# Side-chain chemistry of a minibinder against a clostridial PadR-like regulator

A site that mixes exposed aromatic rings with charges of both signs poses a chemical problem: a binder must cover the nonpolar surface without stranding polar groups away from water. The target here, a PadR-like family transcriptional regulator from Clostridia, presented such a site across helices, strands and a proline-containing loop.

Target sequence: MFSKDIIKGNMNLIVLSSLIDGEKYGYEITKVVQNLTEGAIQLKEGSLYPTLHKLEKDKLIEGYWVQQDPGKPSRKYYRITDEGIKTVEQEKQRWKFYINVMGRVIYGDPNT

Starting design, a helical minibinder of 71 residues: SDDEILSGFFQAYYEGDLERFANAVRYYKKEKGADFVREQVDKVLRVAKENGLLFYEPEDLRRFVERVKAE

A model of the two together, with the target as the first chain:
């Protein structure tokens, strides 16, 4: 549905936005994004986990391990930070501007 | 699901946490069998190599996994 270049350029925003409503582990992030976009965006492990690592390093998200049932492997959950929320709000405004500007190009100037 | 299990192996690998990786190997060897675990490890290594994210020599990680499975 979307080009790979558009998804790559917006990976941080996609991942951060998926964490606004609560903490999630990596697989959960892929499912939420897939469901929300009706399959148009499918995050792959080869790009998801490096993105999560970068966001954590930049302190836009925090990761923590949660023990599952006894013996079962633990899961690493991610929670968006206050700085991450601030980043999403800034990127939302840039996205609004982008849509407006691109709309002028694609559909032309409206007639008066 | 098998995709969720694979994602867990990726998570442990990317964190460089061999103990968590070993725990996943032990658990899923019991739940899904040794061949399933080998398949997941091979997938992780393939994607890590393709993305320049190899933290371990593939042969060393495979030998580590075989030792853990033999426990």
């Amino acid at each position: 549905m979307f080009s790979k270049d558009i998804i790559k350029g917006n990976m941080n925003l996609i991942v951060l936005s998926s964490l606004i409503d609560g903490e999630k582990y990596g697989y959960e992030i892929t499912k939420v994004v897939q469901n929300l976009t009706e399959g148009a965006i499918q995050l792959k492990e080869g790009s998801l986990y490096p993105t999560l690592h970068k966001l954590e390093k930049d302190k836009l998200i925090e990761g923590y391990w949660v023990q599952q049932d006894p013996g079962k492997p633990s899961r690493k959950y991610y929670r968006i930070t206050d700085e991450g929320i601030k980043t999403v709000e800034q990127e939302k405004q840039r996205w609004k501007f982008y849509i407006n500007v691109m709309g002028r190009v694609i559909y032309g100037d409206p007639n008066t | 699901s098998d995709d969720e299990i694979l994602s867990g192996f990726f998570q442990a690998y990317y964190e460089g946490d061999l103990e968590r990786f070993a725990n996943a190997v032990r658990y899923y060897k019991k739940e899904k069998g040794a061949d399933f675990v080998r398949e997941q490890v091979d997938k992780v290594l393939r994607v890590a190599k393709e993305n320049g994210l190899l933290f371990y020599e593939p042969e060393d990680l495979r030998r580590f996994v075989e030792r853990v499975k033999a426990e």

All structures and binding outcomes came from computation, not from laboratory measurement. Each variant was made by changing the current lead, the best binder up to that point, which was initially the starting design.

## The binder's helical face

The first variant was Ser7→Val/Arg20→Leu/Ala24→Gly. In helix 1, Ser7 had touched target Tyr27 and hydrogen-bonded to Tyr49. In helix 2, Arg20 had contacted target Trp65 and Ser74, and Ala24 had rested on Pro73. Computed binding went down. No reliable pose emerged, so the loss of hydrogen-bonding groups and glycine's tendency to loosen helices were only possible causes.

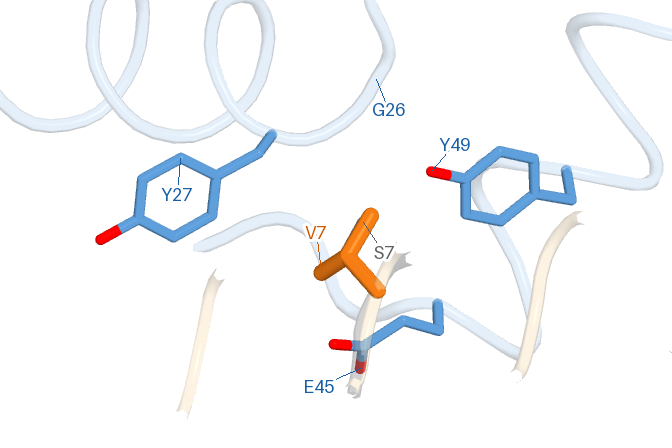
Ser7→Val near target Gly26, Tyr27, Glu45 and Tyr49, with the old side chain in gray, the new one in orange and target residues in blue. These views use one predicted model apiece and draw its polar contacts as dashes; the discussion ignores those that don't recur across predictions.

Tyr27→Glu/Val47→Ser replaced a helix 2 ring lying against the target's Gly71–Lys72–Pro73 loop and a helix 3 valine that grazed target Gly46. The pair was predicted to impair binding. Its placement was uncertain, although both changes removed nonpolar surface that may have supported packing.

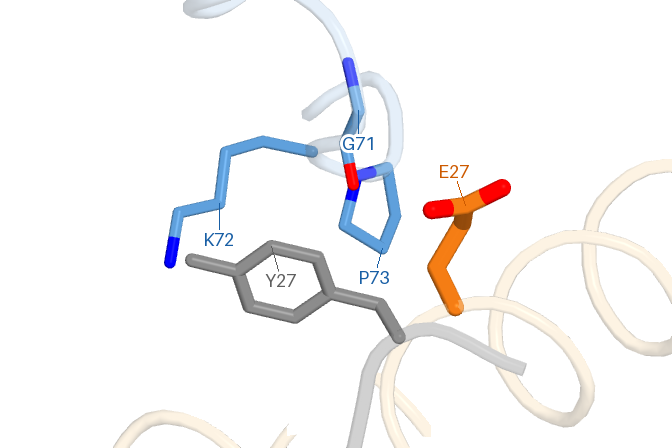
Binder Tyr27→Glu beside target Gly71, Lys72 and Pro73.

Lys43→Tyr altered a helix 3 residue with no persistent target contact. This variant came out behind in the prediction and had no well-defined pose. The contacts offered no explanation.

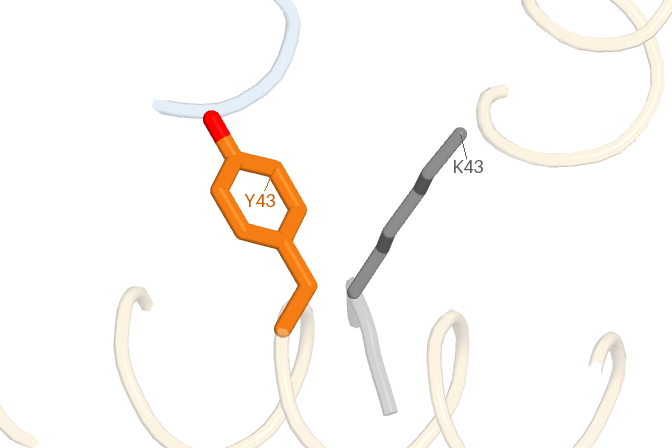
Lys43→Tyr, with no target residue near enough to be drawn.

In Glu4→Asn/Phe10→Tyr/Tyr28→Lys, the original glutamate had hydrogen-bonded to target Tyr25 and formed a salt bridge with Arg75. Phe10 had lain against target Glu45 and Tyr49, and Tyr28 against Pro73. Computed binding fell sharply, and without a dependable complex the loss could not be traced to any one change.

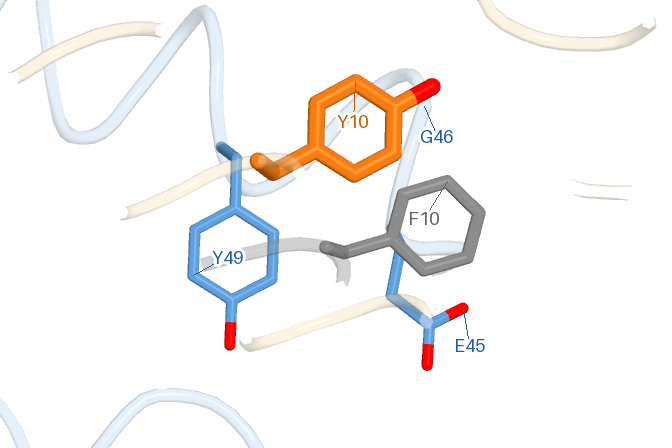
Phe10→Tyr near target Glu45, Gly46 and Tyr49.

Glu15→Asp/Tyr27→Asp shortened the acid that paired with target Lys76 and exchanged the loop-facing ring for a carboxylate. The variant came out far behind in the prediction. Its contacts were unresolved, but aspartate may have been too short for the salt bridge or too small and polar to cover the loop.

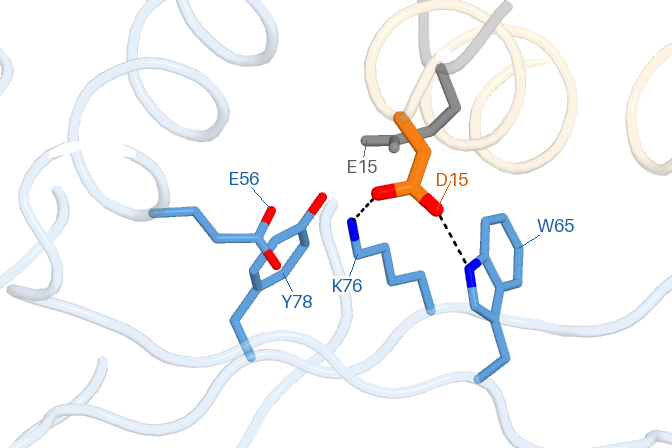
Glu15→Asp among target Glu56, Trp65, Lys76 and Tyr78.

Glu4→Val/Arg20→His/Tyr27→Gln changed residues that had met the target at Tyr25 and Arg75, at Trp65 and Ser74, and along the Pro73 loop, respectively. It was predicted to impair binding severely. The binder could not be placed with confidence, perhaps because several separate contacts were disturbed together.

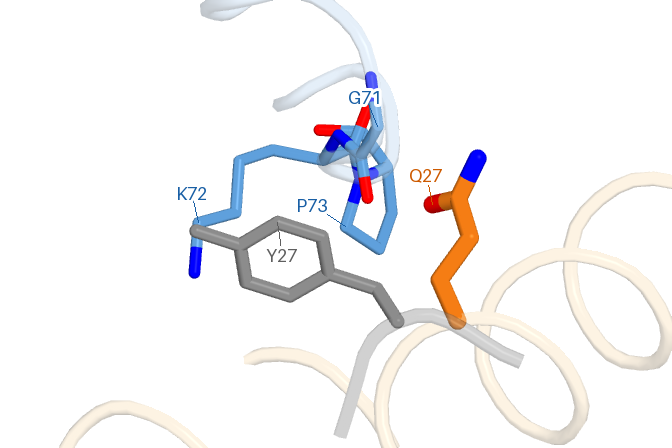
Binder Tyr27→Gln next to target Gly71, Lys72 and Pro73.

Ser7→Asp/Ala24→Met/Tyr27→Leu replaced the serine bonded to target Tyr49, along with residues resting on target Pro73. Computed binding dropped steeply, leaving no trustworthy pose. A bulkier residue at position 24 and a branched one at 27 might have fitted the loop poorly.

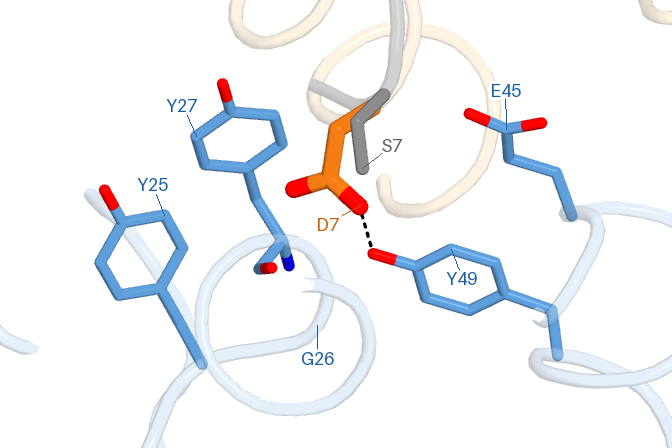
Ser7→Asp near target Tyr25, Gly26, Tyr27, Glu45 and Tyr49.

Phe10→Leu/Arg20→Glu/Tyr27→Phe involved side chains on target Glu45 and Tyr49, on Trp65 and Ser74, and on the loop. The combination came out behind in the prediction. Each replacement kept its predecessor's packing partners, and Glu20 hydrogen-bonded to the backbone of target Ser74. Binder Gln11 left target Trp65 and bonded to the Lys76 backbone. Such similar contacts did not account for the decline.

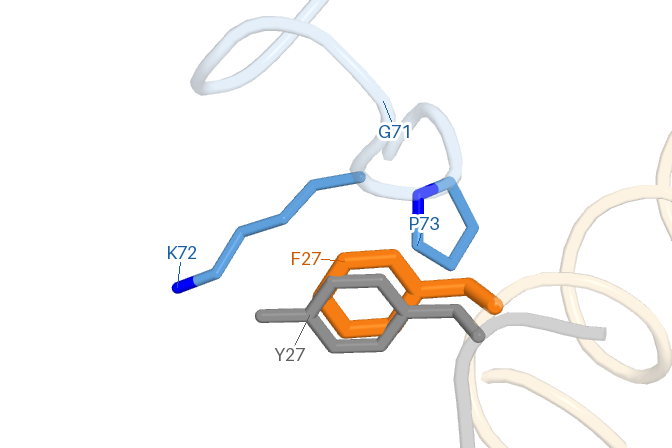
Binder Tyr27→Phe with target Gly71, Lys72 and Pro73.

## The middle of helix 1 and the target strands

Asp3→Val/Gln11→Trp removed an acid touching target Tyr27 and a glutamine that sat among target Tyr49, Trp65 and Lys76 while hydrogen-bonding to Tyr78. Computed binding went down greatly. No pose was reliable, although tryptophan may have been too large for this enclosed, partly polar position.

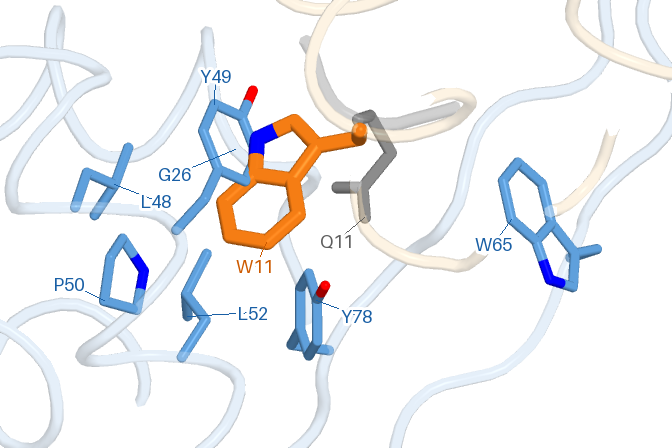
Gln11→Trp, laid onto the earlier design's pose, among target residues including Tyr49, Trp65 and Tyr78.

Gly8→Phe/Gln11→Glu/Tyr14→Phe changed the same glutamine, a glycine with no lasting target contact, and a tyrosine on target Tyr49 and Pro50. Computed binding went up greatly, and the variant became the current lead. Phe8 lay along the target from Lys72 to Arg75. Glu11 formed a salt bridge with target Arg75 and hydrogen-bonded to the Lys76 backbone, while Phe14 kept the old ring's partners and added target His53. Covering the loop and pairing with a basic residue probably helped, but no change was tested alone.

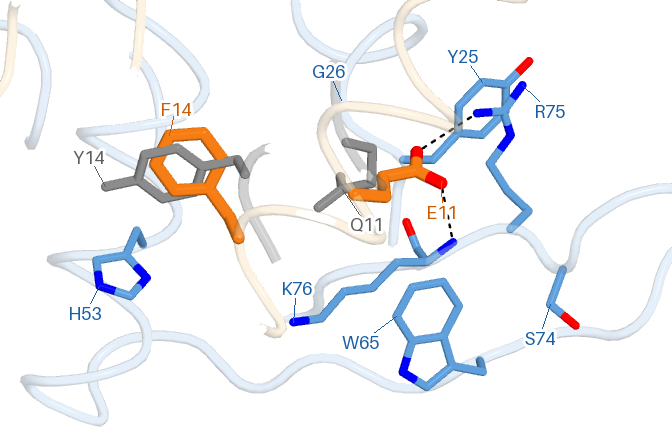
Gln11→Glu and Tyr14→Phe with target residues including His53, Trp65, Arg75 and Lys76.

Glu11→Thr then changed only the acid that engaged target Trp65, Arg75 and Lys76. The variant fell far behind in the prediction and lacked a settled pose. Threonine is short, neutral and less suited to helices, and it probably could not replace the interactions with Arg75 and the neighboring backbone.

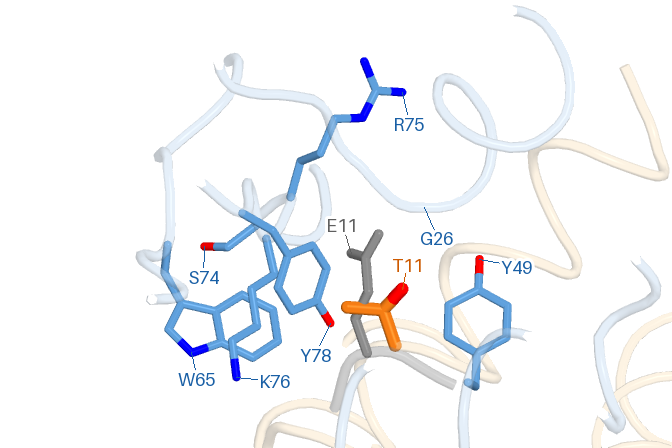
Glu11→Thr near target Tyr49, Trp65, Arg75, Lys76 and Tyr78.

## Helix 1 near target Tyr27 and Glu45

Ser7→Glu replaced a serine that, in the current lead, hydrogen-bonded to target Arg75. The change was predicted to improve binding and was carried forward. Glu7 packed against target Gly26, Tyr27 and Tyr49, hydrogen-bonding to the Tyr27 backbone and to Tyr49. Backbone NH groups at the start of a helix are good partners for a carboxylate. Reaching one apparently outweighed the loss of other contacts, including the salt bridge from binder Glu4 to target Arg75.

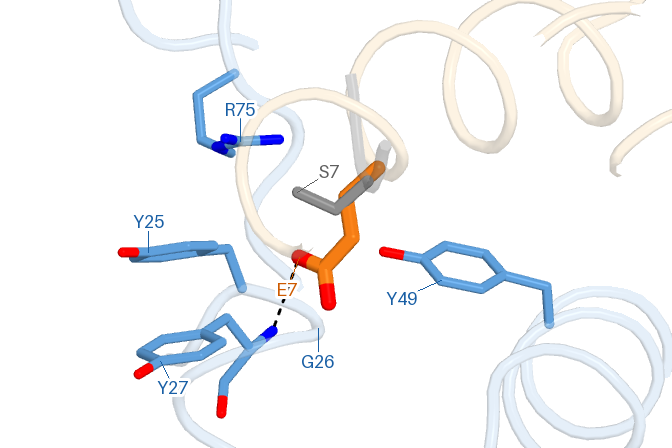
Ser7→Glu among target Tyr25, Gly26, Tyr27, Tyr49 and Arg75.

Glu4→Val/Glu7→Tyr/Arg20→Leu exchanged that new glutamate, the acid bonded to target Tyr25 and Arg75, and the arginine on target Trp65. A large fall in computed binding followed. Tyr7 spread onto target Thr30 and hydrogen-bonded to Glu45, while Val4 touched only target Tyr27 and Leu20 stayed on Trp65. The wider packing seemingly failed to compensate for lost hydrogen bonds, such as those to target Tyr25 and the Tyr27 backbone.

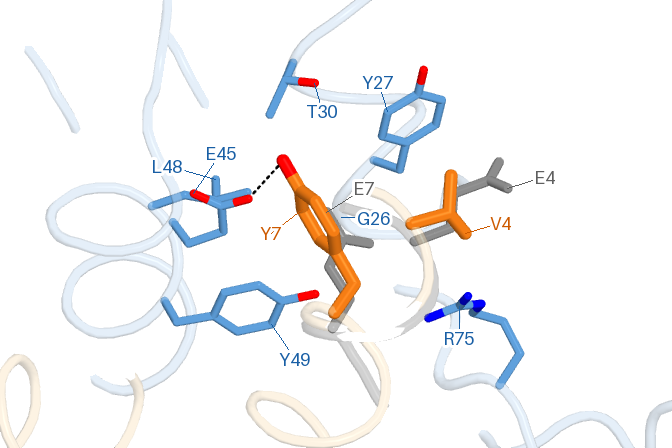
Glu7→Tyr and Glu4→Val with target residues including Tyr27, Thr30, Glu45, Tyr49 and Arg75.

Phe10→Arg/Glu15→His replaced the ring on target Glu45 and Tyr49 and the acid that paired with target Lys76 close to Glu56. The pair was predicted to impair binding strongly. Arg10 gained a salt bridge with target Glu45, and His15 hydrogen-bonded to Lys76 and Tyr78. These may have been poor substitutes for the Lys76 salt bridge and for nonpolar packing, since binder Leu6 also left target Glu45.

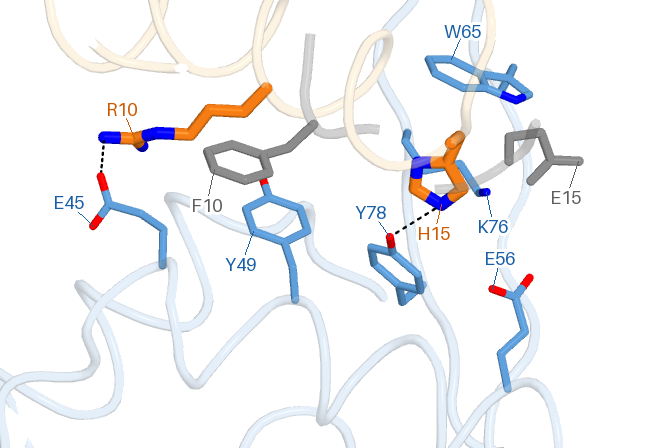
Glu15→His and Phe10→Arg near target Glu45, Tyr49, Glu56, Trp65, Lys76 and Tyr78.

In Leu6→Ile/Glu7→Asn/Asn23→Asp, the leucine had packed against target Glu45, the glutamate had bonded to the target's Tyr27 backbone and Tyr49, and the asparagine had brushed Pro73. The prediction put this variant far behind. Asn7 hydrogen-bonded to target Glu45 and Tyr49 but not to that backbone, while Ile6 and Asp23 made only marginal contact. Binder Ala24 and Tyr28 also left target Pro73, suggesting a broader loosening of the interface.

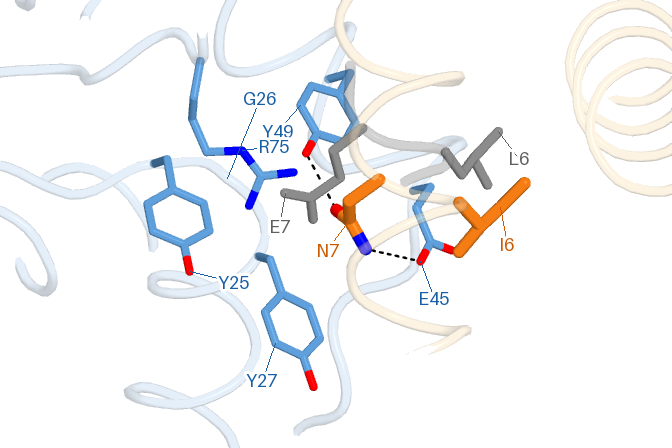
Glu7→Asn and Leu6→Ile with target residues including Tyr27, Glu45 and Tyr49.

Leu6→Lys placed a positive charge where leucine had touched target Glu45. Computed binding went down sharply. Lys6 still lay against that acid but formed no salt bridge, and binder Phe8 lost contact with target Lys72. These small shifts left the size of the drop unexplained.

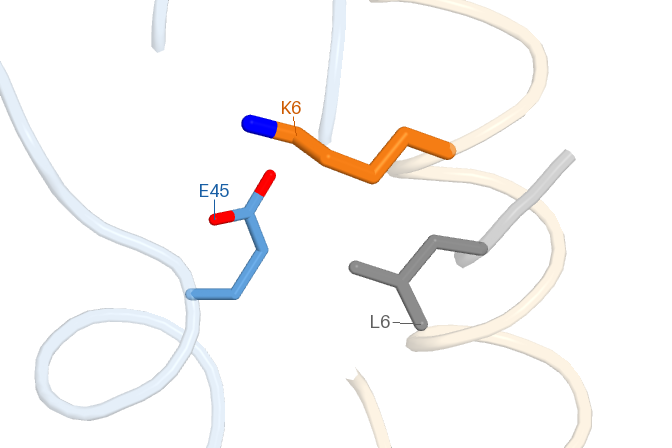
Leu6→Lys beside target Glu45.

## The Pro73 loop and the Glu45 edge

Tyr27→Leu, this time alone, replaced the binder ring spanning target Gly71, Lys72 and Pro73. It came out far behind in the prediction. Leu27 reached only Pro73, while binder Phe8 lost target Lys72 and binder Ala24 lost Pro73. A broad, flat ring thus appeared to support packing along the loop in a way that hydrophobicity alone did not.

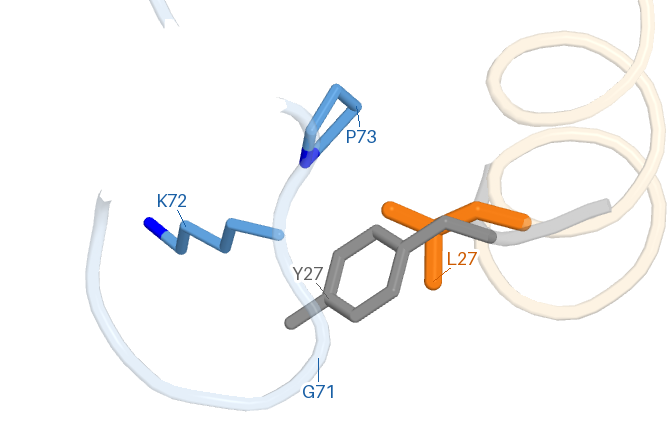
Binder Tyr27→Leu facing target Gly71, Lys72 and Pro73.

Asp3→His/Lys43→Tyr changed an acid lying near the like charge of target Glu45 and a lysine with no stable target partner. The variant came out ahead in the prediction and became the current lead. His3 packed against Glu45 and hydrogen-bonded to it, whereas Tyr43 only skimmed target Gly46. Turning a repulsion into a hydrogen bond was a plausible reason, particularly as Lys43→Tyr alone had lowered computed binding in the starting design. The changes were not separated in this background, however.

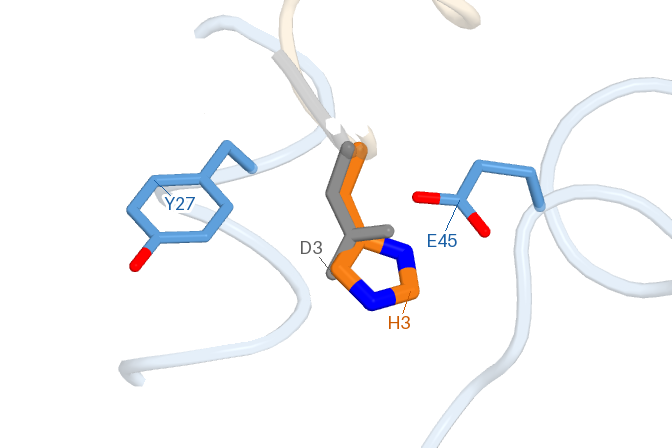
Asp3→His near target Tyr27 and Glu45.

Phe10→Ile/Tyr27→Phe replaced the ring on target Glu45 and Tyr49 and removed the hydroxyl from the binder's loop-facing tyrosine. Computed binding was essentially unchanged, and the current lead was retained. Both new residues kept the same packing partners, and binder Glu11 gained a hydrogen bond to target Tyr78. Neither aromaticity at position 10 nor the hydroxyl at 27 seemed essential, although opposing effects could have cancelled.

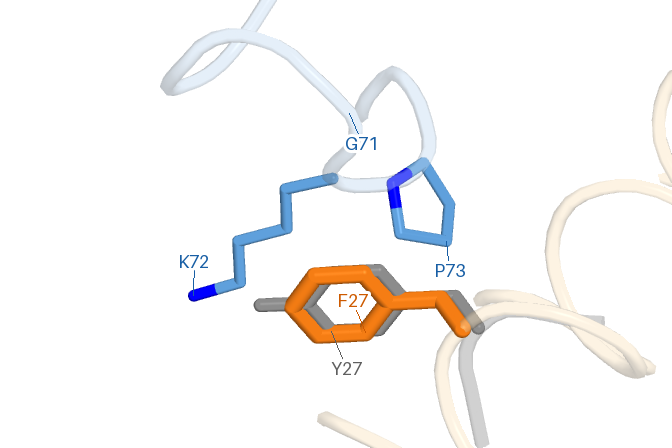
Binder Tyr27→Phe alongside target Gly71, Lys72 and Pro73.

## The interface as a whole

The best design carried Asp3→His/Ser7→Glu/Gly8→Phe/Gln11→Glu/Tyr14→Phe/Lys43→Tyr and came out far ahead of the starting design in the prediction.

Final sequence: SDHEILEFFFEAYFEGDLERFANAVRYYKKEKGADFVREQVDYVLRVAKENGLLFYEPEDLRRFVERVKAE

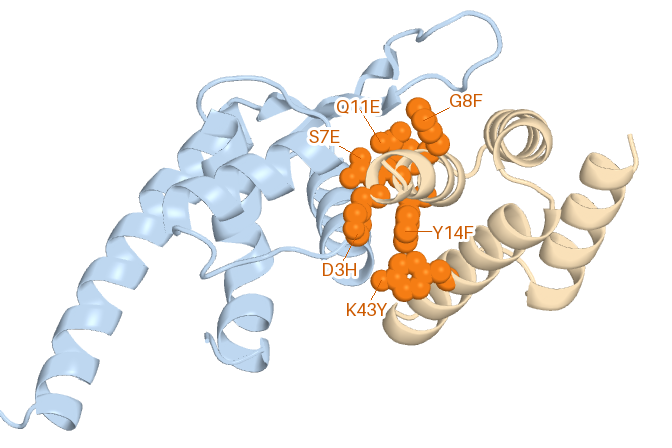
The final complex, with the target in pale blue, the binder in pale orange and side chains that differ from the start as orange spheres.

The predictions favored an interface carried by binder helix 1, with helix 2 covering the target's Pro73 loop. Single changes gave the clearest support to glutamate at position 7, reaching the target's Tyr27 backbone and Tyr49, and to glutamate at 11, engaging target Arg75 and the Lys76 backbone. They also favored leucine over lysine at 6 and an aromatic ring over leucine at 27.

Grouped changes pointed less directly to phenylalanine at 8 along the loop, phenylalanine at 14 against target Tyr49, Pro50 and His53, and histidine rather than an acid at 3 beside target Glu45. They were also consistent with keeping a nonpolar residue at 10 and glutamates at 4 and 15, facing target Tyr25 and Lys76. The predictions disfavored variants that shortened the interface glutamates, stripped the ring from position 27, or traded nonpolar packing near target Glu45 for a positive charge, even when a salt bridge formed.